# Editing an antibody Fv against signal peptidase I

The starting design was a 241-residue antibody Fv, modelled against a loop-rich face of signal peptidase I from Hazenella coriacea (possibly just one domain of it). Every structure and binding outcome here was computed, not measured.

Target: MSPNLDDGEIVVMKKAQGVERGEIIFFRSENYNYIKRVIGLPGDRLDLKGGRVYLNGSLLEERYLGQLDQIEIESIHVPKDHLFVLGDDRLNSIDSRHFGFIPIKNVEGIILQ

Starting design: VH: QVQLVQSGAEVKKPGSSVKVSCKASGGTFSSKRLSWVRQAPGQGLEWMGWIVLSSGAPNYAQKFQGRVIITADESSNTAYMELNSLKSEDTAVYYCAKYASPSFTGPQAKGILVLDIWGQGTMVTVSS VL: DIVLTQTPLSLPVSLGDQASISCRSSQSLEHFQGISFLHWYLQKPGQSPKLLIYKASNRFSGVPDRFSGSGSGTDFTLKISRVEAEDLGVYFCSQTDHKYRVTFGAGTKLELK

Numbering runs sequentially along each chain, not by an antibody scheme. In CDR-H3, VH Phe104 lay against target Ile73, Ile76, Phe84, Arg97 and Phe101. In CDR-L1, VL Phe32 sat among target Phe27, Tyr34, Phe99, Ile102, Pro103 and Asn106. VH Arg33 and VL Tyr100 hydrogen-bonded to the target backbone at Leu91 and Ser93, respectively.

A script chose the edits, and each mutant was built on, and compared with, the best design so far.

## 1. VH Ser54→Thr/Phe104→Thr, VL Glu30→Ser

For this triple mutant, the predicted interface was far worse, and the edits were dropped. No reliable pose emerged. Threonine is much too small to cover the hydrophobic patch under VH Phe104, which made that edit a plausible culprit, although it was not isolated.

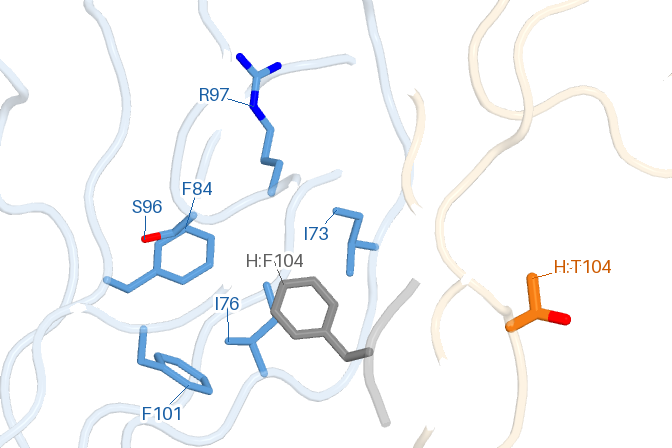
VH Phe104→Thr is overlaid on the earlier pose, old side chain gray and new orange, with target residues including Ile73, Ile76, Phe84 and Phe101 in blue. The close-ups each come from a single predicted structure, whose polar contacts are dashed; only those that persist from model to model count as bonds in the text.

## 2. VH Ala57→Asn, VL Phe32→Thr

Adding this pair was expected to weaken binding, so it was not kept. VH Asn57 gained a hydrogen bond to target Gln67 and contact with Leu91. VL Thr32, however, retained only target Phe99 from the ring's former neighbours and lost the backbone hydrogen bond to target Tyr34. That loss probably outweighed the gain.

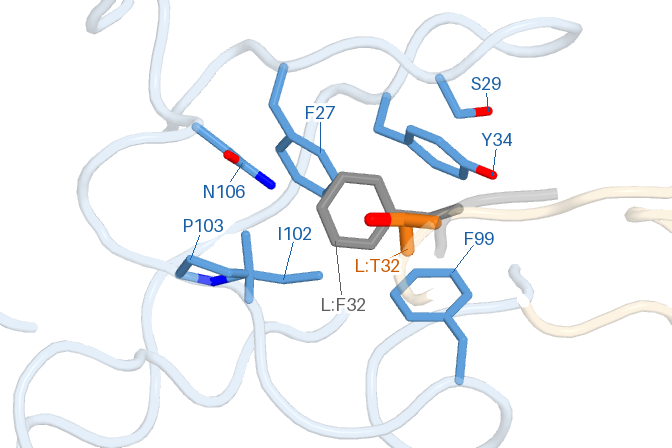
VL Phe32→Thr is shown with target Phe27, Tyr34, Phe99 and Ile102.

## 3. VH Ser54→Lys/Ser55→Ile

Here the two CDR-H2 edits sharply lowered predicted binding and were discarded. The serines had rested against target Gln70 and Gln67. Larger side chains may have crowded that edge, but the mutant could not be placed with confidence, so this remained a guess.

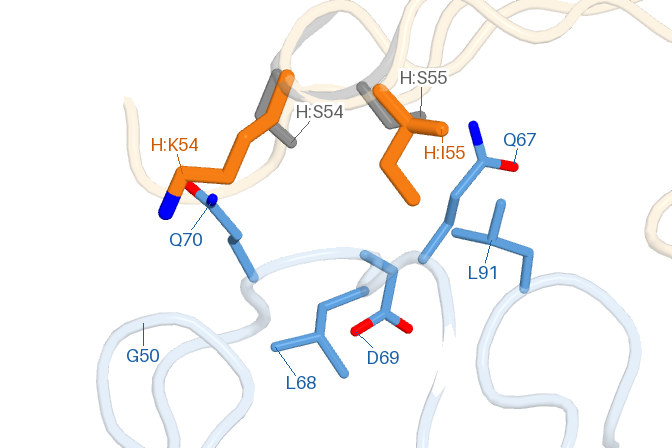
VH Ser54→Lys/Ser55→Ile is overlaid on the earlier pose near target Gln67, Asp69 and Gln70.

## 4. VH Phe104→Tyr/Ala109→Tyr, VL Ser28→Glu

With these edits, the modelled interface was much poorer, and the starting design stayed. VH Tyr104 hydrogen-bonded to the backbone of target Ser96 but lost Ile73 and Arg97. VH Tyr109 only grazed the surface where alanine had fitted against target Gly100 and Phe101, suggesting too little room for a ring. VL Glu28 lost serine's hydrogen bond to target Asn31.

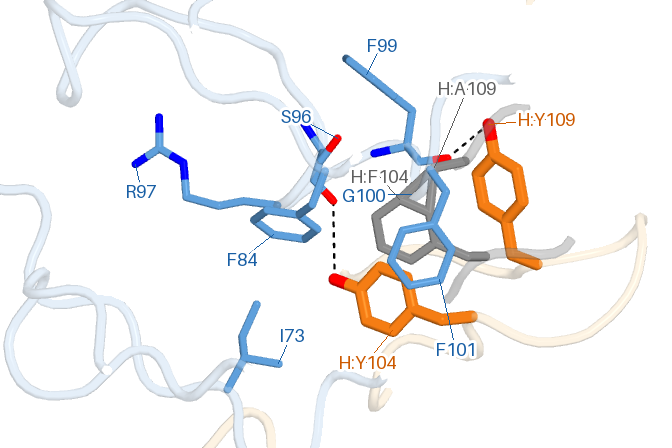
VH Phe104→Tyr/Ala109→Tyr is shown near target Ile73, Ser96, Gly100 and Phe101, with the old binder overlaid on the new pose.

## 5. VH Ser54→Ile, VL Glu30→Phe

These edits were predicted to loosen binding and were dropped. VL Phe30 removed a negative charge near target Glu30 and reached target Tyr32, Tyr34 and Ile94, while VH Ile54 still touched target Gln70. Yet VL Ser28 lost its bond to target Asn31, and VL Phe32 lost target Pro103 and Asn106. The new ring may have disturbed its own loop.

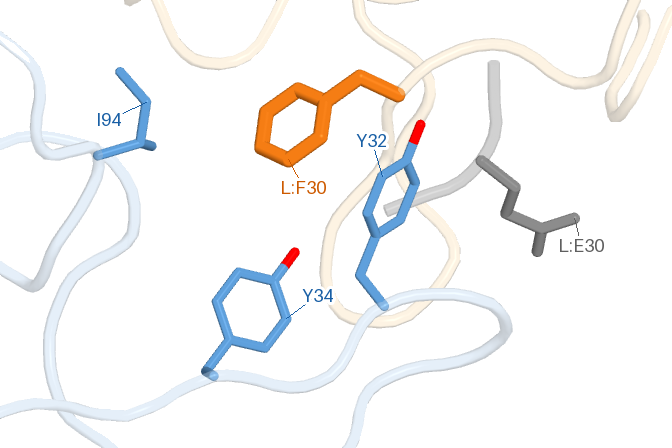
VL Glu30→Phe is shown near target Tyr32, Tyr34 and Ile94, with the old binder overlaid on the new pose.

## 6. VH Phe104→Gln, VL His31→Met

Here computed binding fell steeply, and neither edit was kept. There was no dependable pose to inspect. Glutamine would put a polar amide on the greasy patch that VH Phe104 had covered, though replacing VL His31, which had lain against target Tyr32 and Ile94, could also have hurt.

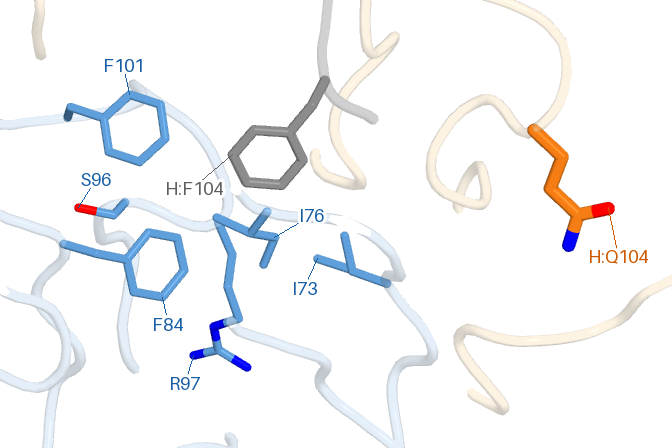
VH Phe104→Gln is overlaid on the earlier pose beside target Ile73, Ile76, Phe84 and Phe101.

## 7. VL His98→Leu/Tyr100→Asp

For this CDR-L3 mutant, predicted binding was far worse, and it was set aside. VL His98 had contacted target Tyr32 and Ile94, and VL Tyr100 had hydrogen-bonded to target Ser93 and His98. A short, charged aspartate probably could not match tyrosine's reach or packing, but the new pose was too uncertain to check.

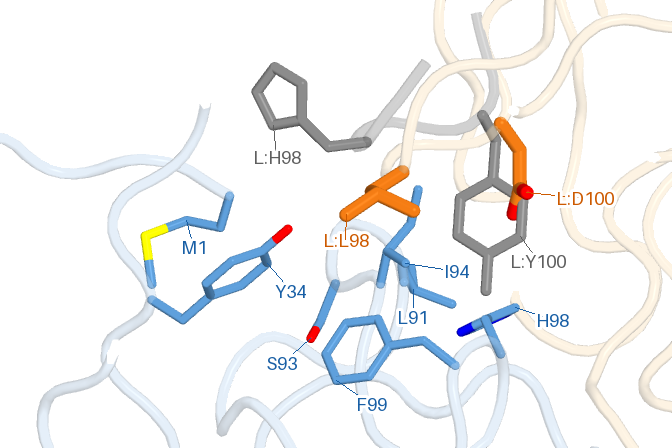
VL His98→Leu/Tyr100→Asp is overlaid on the earlier pose near target Ser93, Ile94 and His98.

## 8. VH Ser30→Pro/Ala57→His, VL Gln33→Leu

Adding these edits made no real difference to expected binding, so they were not carried forward. VH Pro30, VH His57 and VL Leu33 settled against target Glu72, Leu91 and Pro103, respectively. Meanwhile VH Arg33 and Val52 lost their hold on target Leu91, so gains and losses may have cancelled.

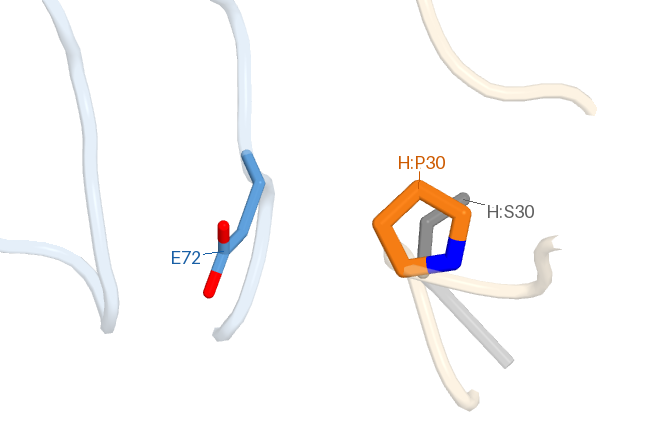
VH Ser30→Pro is shown beside target Glu72.

## 9. VH Pro102→Ile/Lys110→Gly

Here two CDR-H3 edits held predicted binding about steady, and the starting design remained. VH Ile102 kept proline's contacts with target Ile71 and Ile73, though not Arg97, and VH position 110 only brushed the target before and after. Another nonpolar side chain seemed acceptable beside those isoleucines.

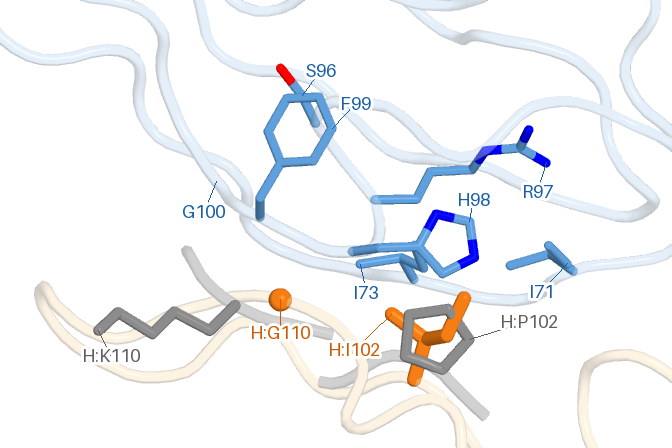
VH Pro102→Ile/Lys110→Gly is shown with target Ile71, Ile73, Arg97 and His98.

## 10. VH Ser31→Asn/Val114→Ser

For this mutant, the modelled interface improved, making it the best design so far. In CDR-H1, VH Asn31 reached target Ile71, where serine had made no lasting contact, and neighbouring VH Ser30 gained a backbone-to-backbone hydrogen bond with target Glu72. VH position 114 stayed off the target, but an indirect effect on CDR-H3 could not be excluded.

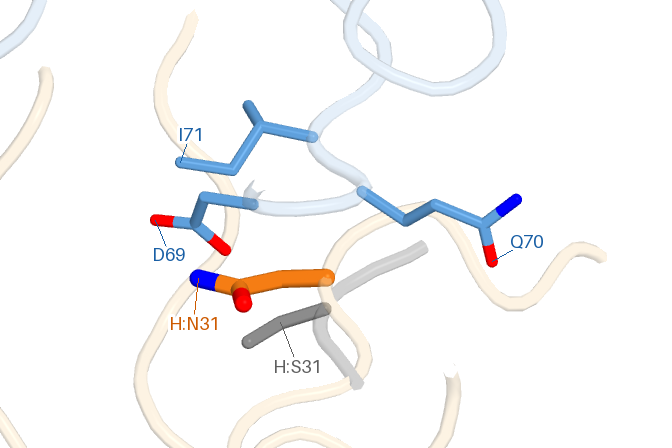
VH Ser31→Asn is shown with target Asp69, Gln70 and Ile71.

## 11. VH Arg33→Asp/Leu113→Gln, VL Phe32→Tyr

These edits were expected to make binding far weaker and were discarded. Without a trustworthy pose, each was suspect. VH Arg33 had by then formed a salt bridge with target Asp69, which aspartate would repel. VH Gln113 put a polar group where leucine had met target His98, and VL Tyr32 added a hydroxyl in a largely hydrophobic site.

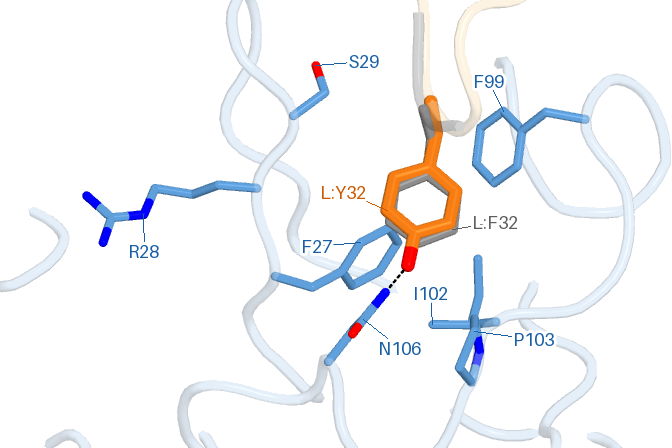
VL Phe32→Tyr is shown with target Phe27, Phe99, Ile102 and Pro103.

## 12. VH Pro102→His/Gly111→Asp

Here the pair greatly lowered predicted binding and was dropped. Proline had rested on target Ile71 and Ile73, whereas VH His102 only skimmed Ile73. VH Asp111 lost glycine's light contact with target Arg97 and His98, and VL Tyr100 lost its bond to target Ser93. The larger, more polar residues may have unseated CDR-H3.

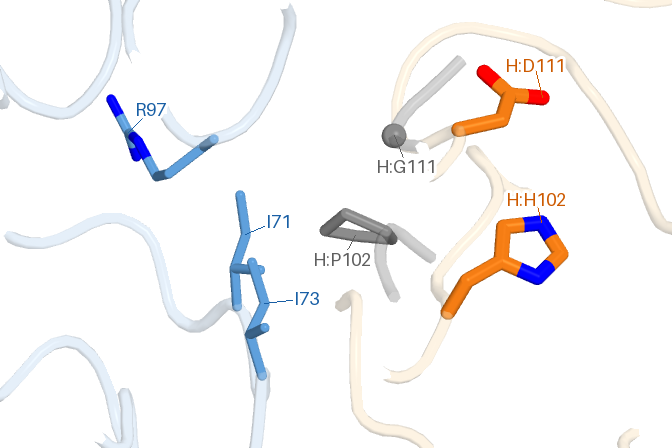
VH Pro102→His/Gly111→Asp is shown with target Ile71, Ile73 and Arg97.

## 13. VH Ser101→Pro/Pro107→Gly/Lys110→Thr

For this CDR-H3 mutant, computed binding was better, and all three edits were carried forward. None of the new residues made firm target contact. VH Gln108 gained target Phe101, while VH Phe104 lost target Phe84 and Phe101. The contacts did not explain the improvement, though proline and glycine edits could have changed the loop's preferred shape.

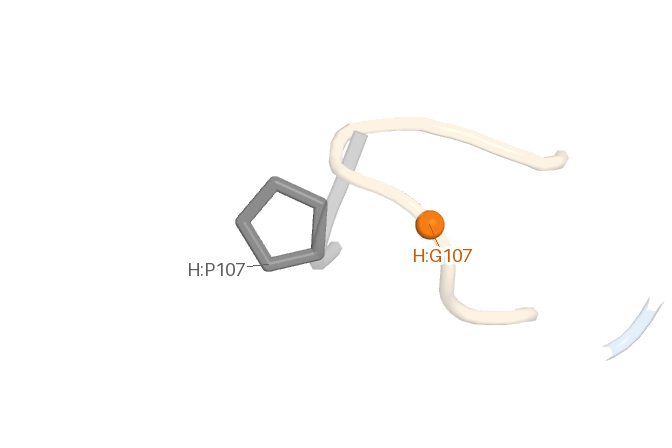
VH Pro107→Gly is shown with the old binder overlaid on the new pose and no target residue close enough to draw.

## 14. VH Thr110→Pro, VL Phe32→Pro

Adding two prolines was predicted to weaken binding, so neither stayed. VH position 110 remained peripheral. VL Pro32 kept target Phe27, Tyr34, Phe99 and Ile102 as neighbours but lost Ser29, Pro103 and Asn106. The backbone hydrogen bond to target Tyr34 also vanished, as did CDR-L1's bonds to target Asn31. Proline's smaller size and constrained backbone plausibly both mattered.

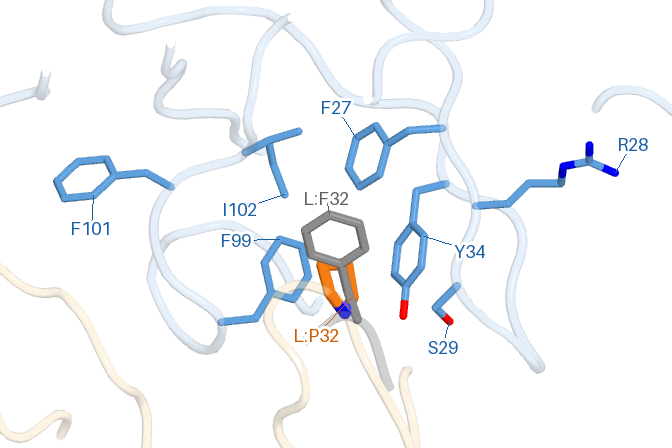
VL Phe32→Pro is shown with target Phe27, Tyr34, Phe99 and Ile102.

## 15. VH Val52→Ile/Ile112→Ser, VL Gln33→Asn

Here the three edits raised predicted binding and were kept. VL Asn33 hydrogen-bonded to the backbone of target Phe99 and Phe101, residues glutamine had only grazed, so the shorter amide seemed better placed. VH Ile52 stayed on target Leu91, and VH Ser112 lightly touched target His98. VH Arg33 traded its salt bridge with target Asp69 for a hydrogen bond to Asn92. No single edit could be credited.

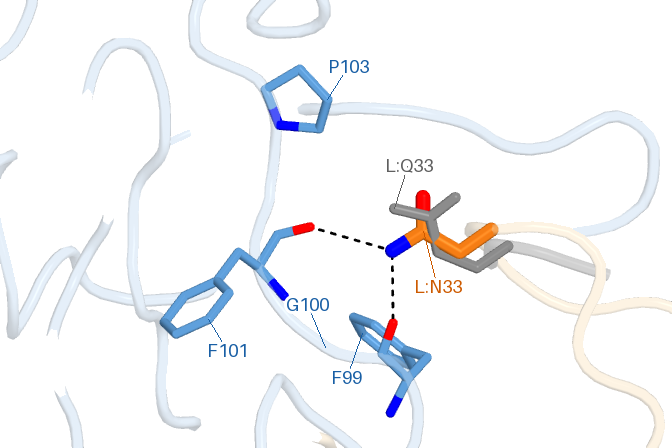
VL Gln33→Asn is shown with target Phe99, Gly100, Phe101 and Pro103.

## 16. VH Asn31→Ser/Ile52→Val, VL Asn33→Pro

With two reversions and a proline, the predicted interface was far worse, and the mutant was rejected. VL Pro33, lacking a side-chain amide, lost the bonds to target Phe99 and Phe101. VH Ser31 still brushed target Ile71 and VH Val52 still met target Leu91, so proline seemed the likeliest cause, although the reversions may have contributed.

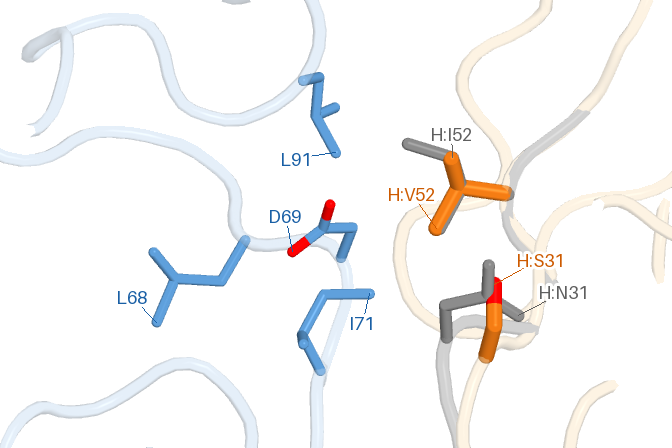
VH Asn31→Ser/Ile52→Val is shown near target Asp69, Ile71 and Leu91, with the old binder overlaid on the new pose.

## The overall best design

Mutant 15 was the overall best, with a confidently modelled interface and far better predicted binding than the start. It carried VH Ser31→Asn/Val52→Ile/Ser101→Pro/Pro107→Gly/Lys110→Thr/Ile112→Ser/Val114→Ser and VL Gln33→Asn.

Final design: VH: QVQLVQSGAEVKKPGSSVKVSCKASGGTFSNKRLSWVRQAPGQGLEWMGWIILSSGAPNYAQKFQGRVIITADESSNTAYMELNSLKSEDTAVYYCAKYAPPSFTGGQATGSLSLDIWGQGTMVTVSS VL: DIVLTQTPLSLPVSLGDQASISCRSSQSLEHFNGISFLHWYLQKPGQSPKLLIYKASNRFSGVPDRFSGSGSGTDFTLKISRVEAEDLGVYFCSQTDHKYRVTFGAGTKLELK

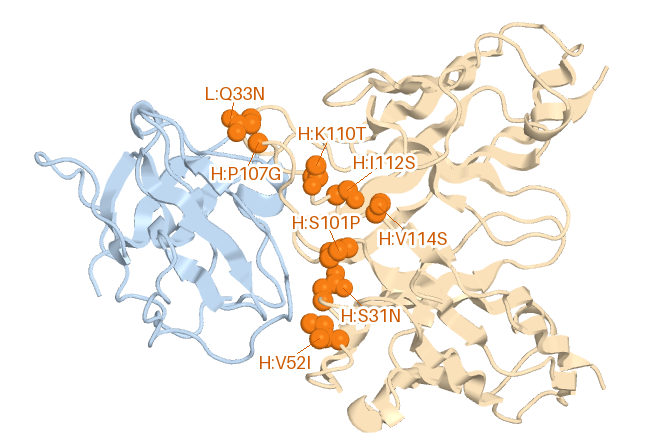
The final complex is shown with the target pale blue, the binder pale orange and side chains that differ from the start as orange spheres.

## What this target wants from a binder

The predictions favored phenylalanine on both hydrophobic patches: VH Phe104 against target Ile73, Ile76, Phe84 and Phe101, and VL Phe32 against target Phe27, Tyr34, Phe99 and Ile102. Every mutant replacing either ring fared worse, even with tyrosine, though always alongside other edits.

Around those rings, they favored side chains able to hydrogen-bond to the target backbone: VL Asn33 to Phe99 and Phe101, VH Arg33 to Leu91, and VL Tyr100 to Ser93. Nonpolar residues suited VH positions 52, 102 and 113, and small ones suited VH positions 109 and 111. CDR-H3 positions with little target contact offered room for change.

With the same caveat about combined edits, the predictions argued against bulk at VH positions 54, 55 and 109, aspartate at VH positions 33 and 111 or VL position 100, and proline at VL positions 32 and 33.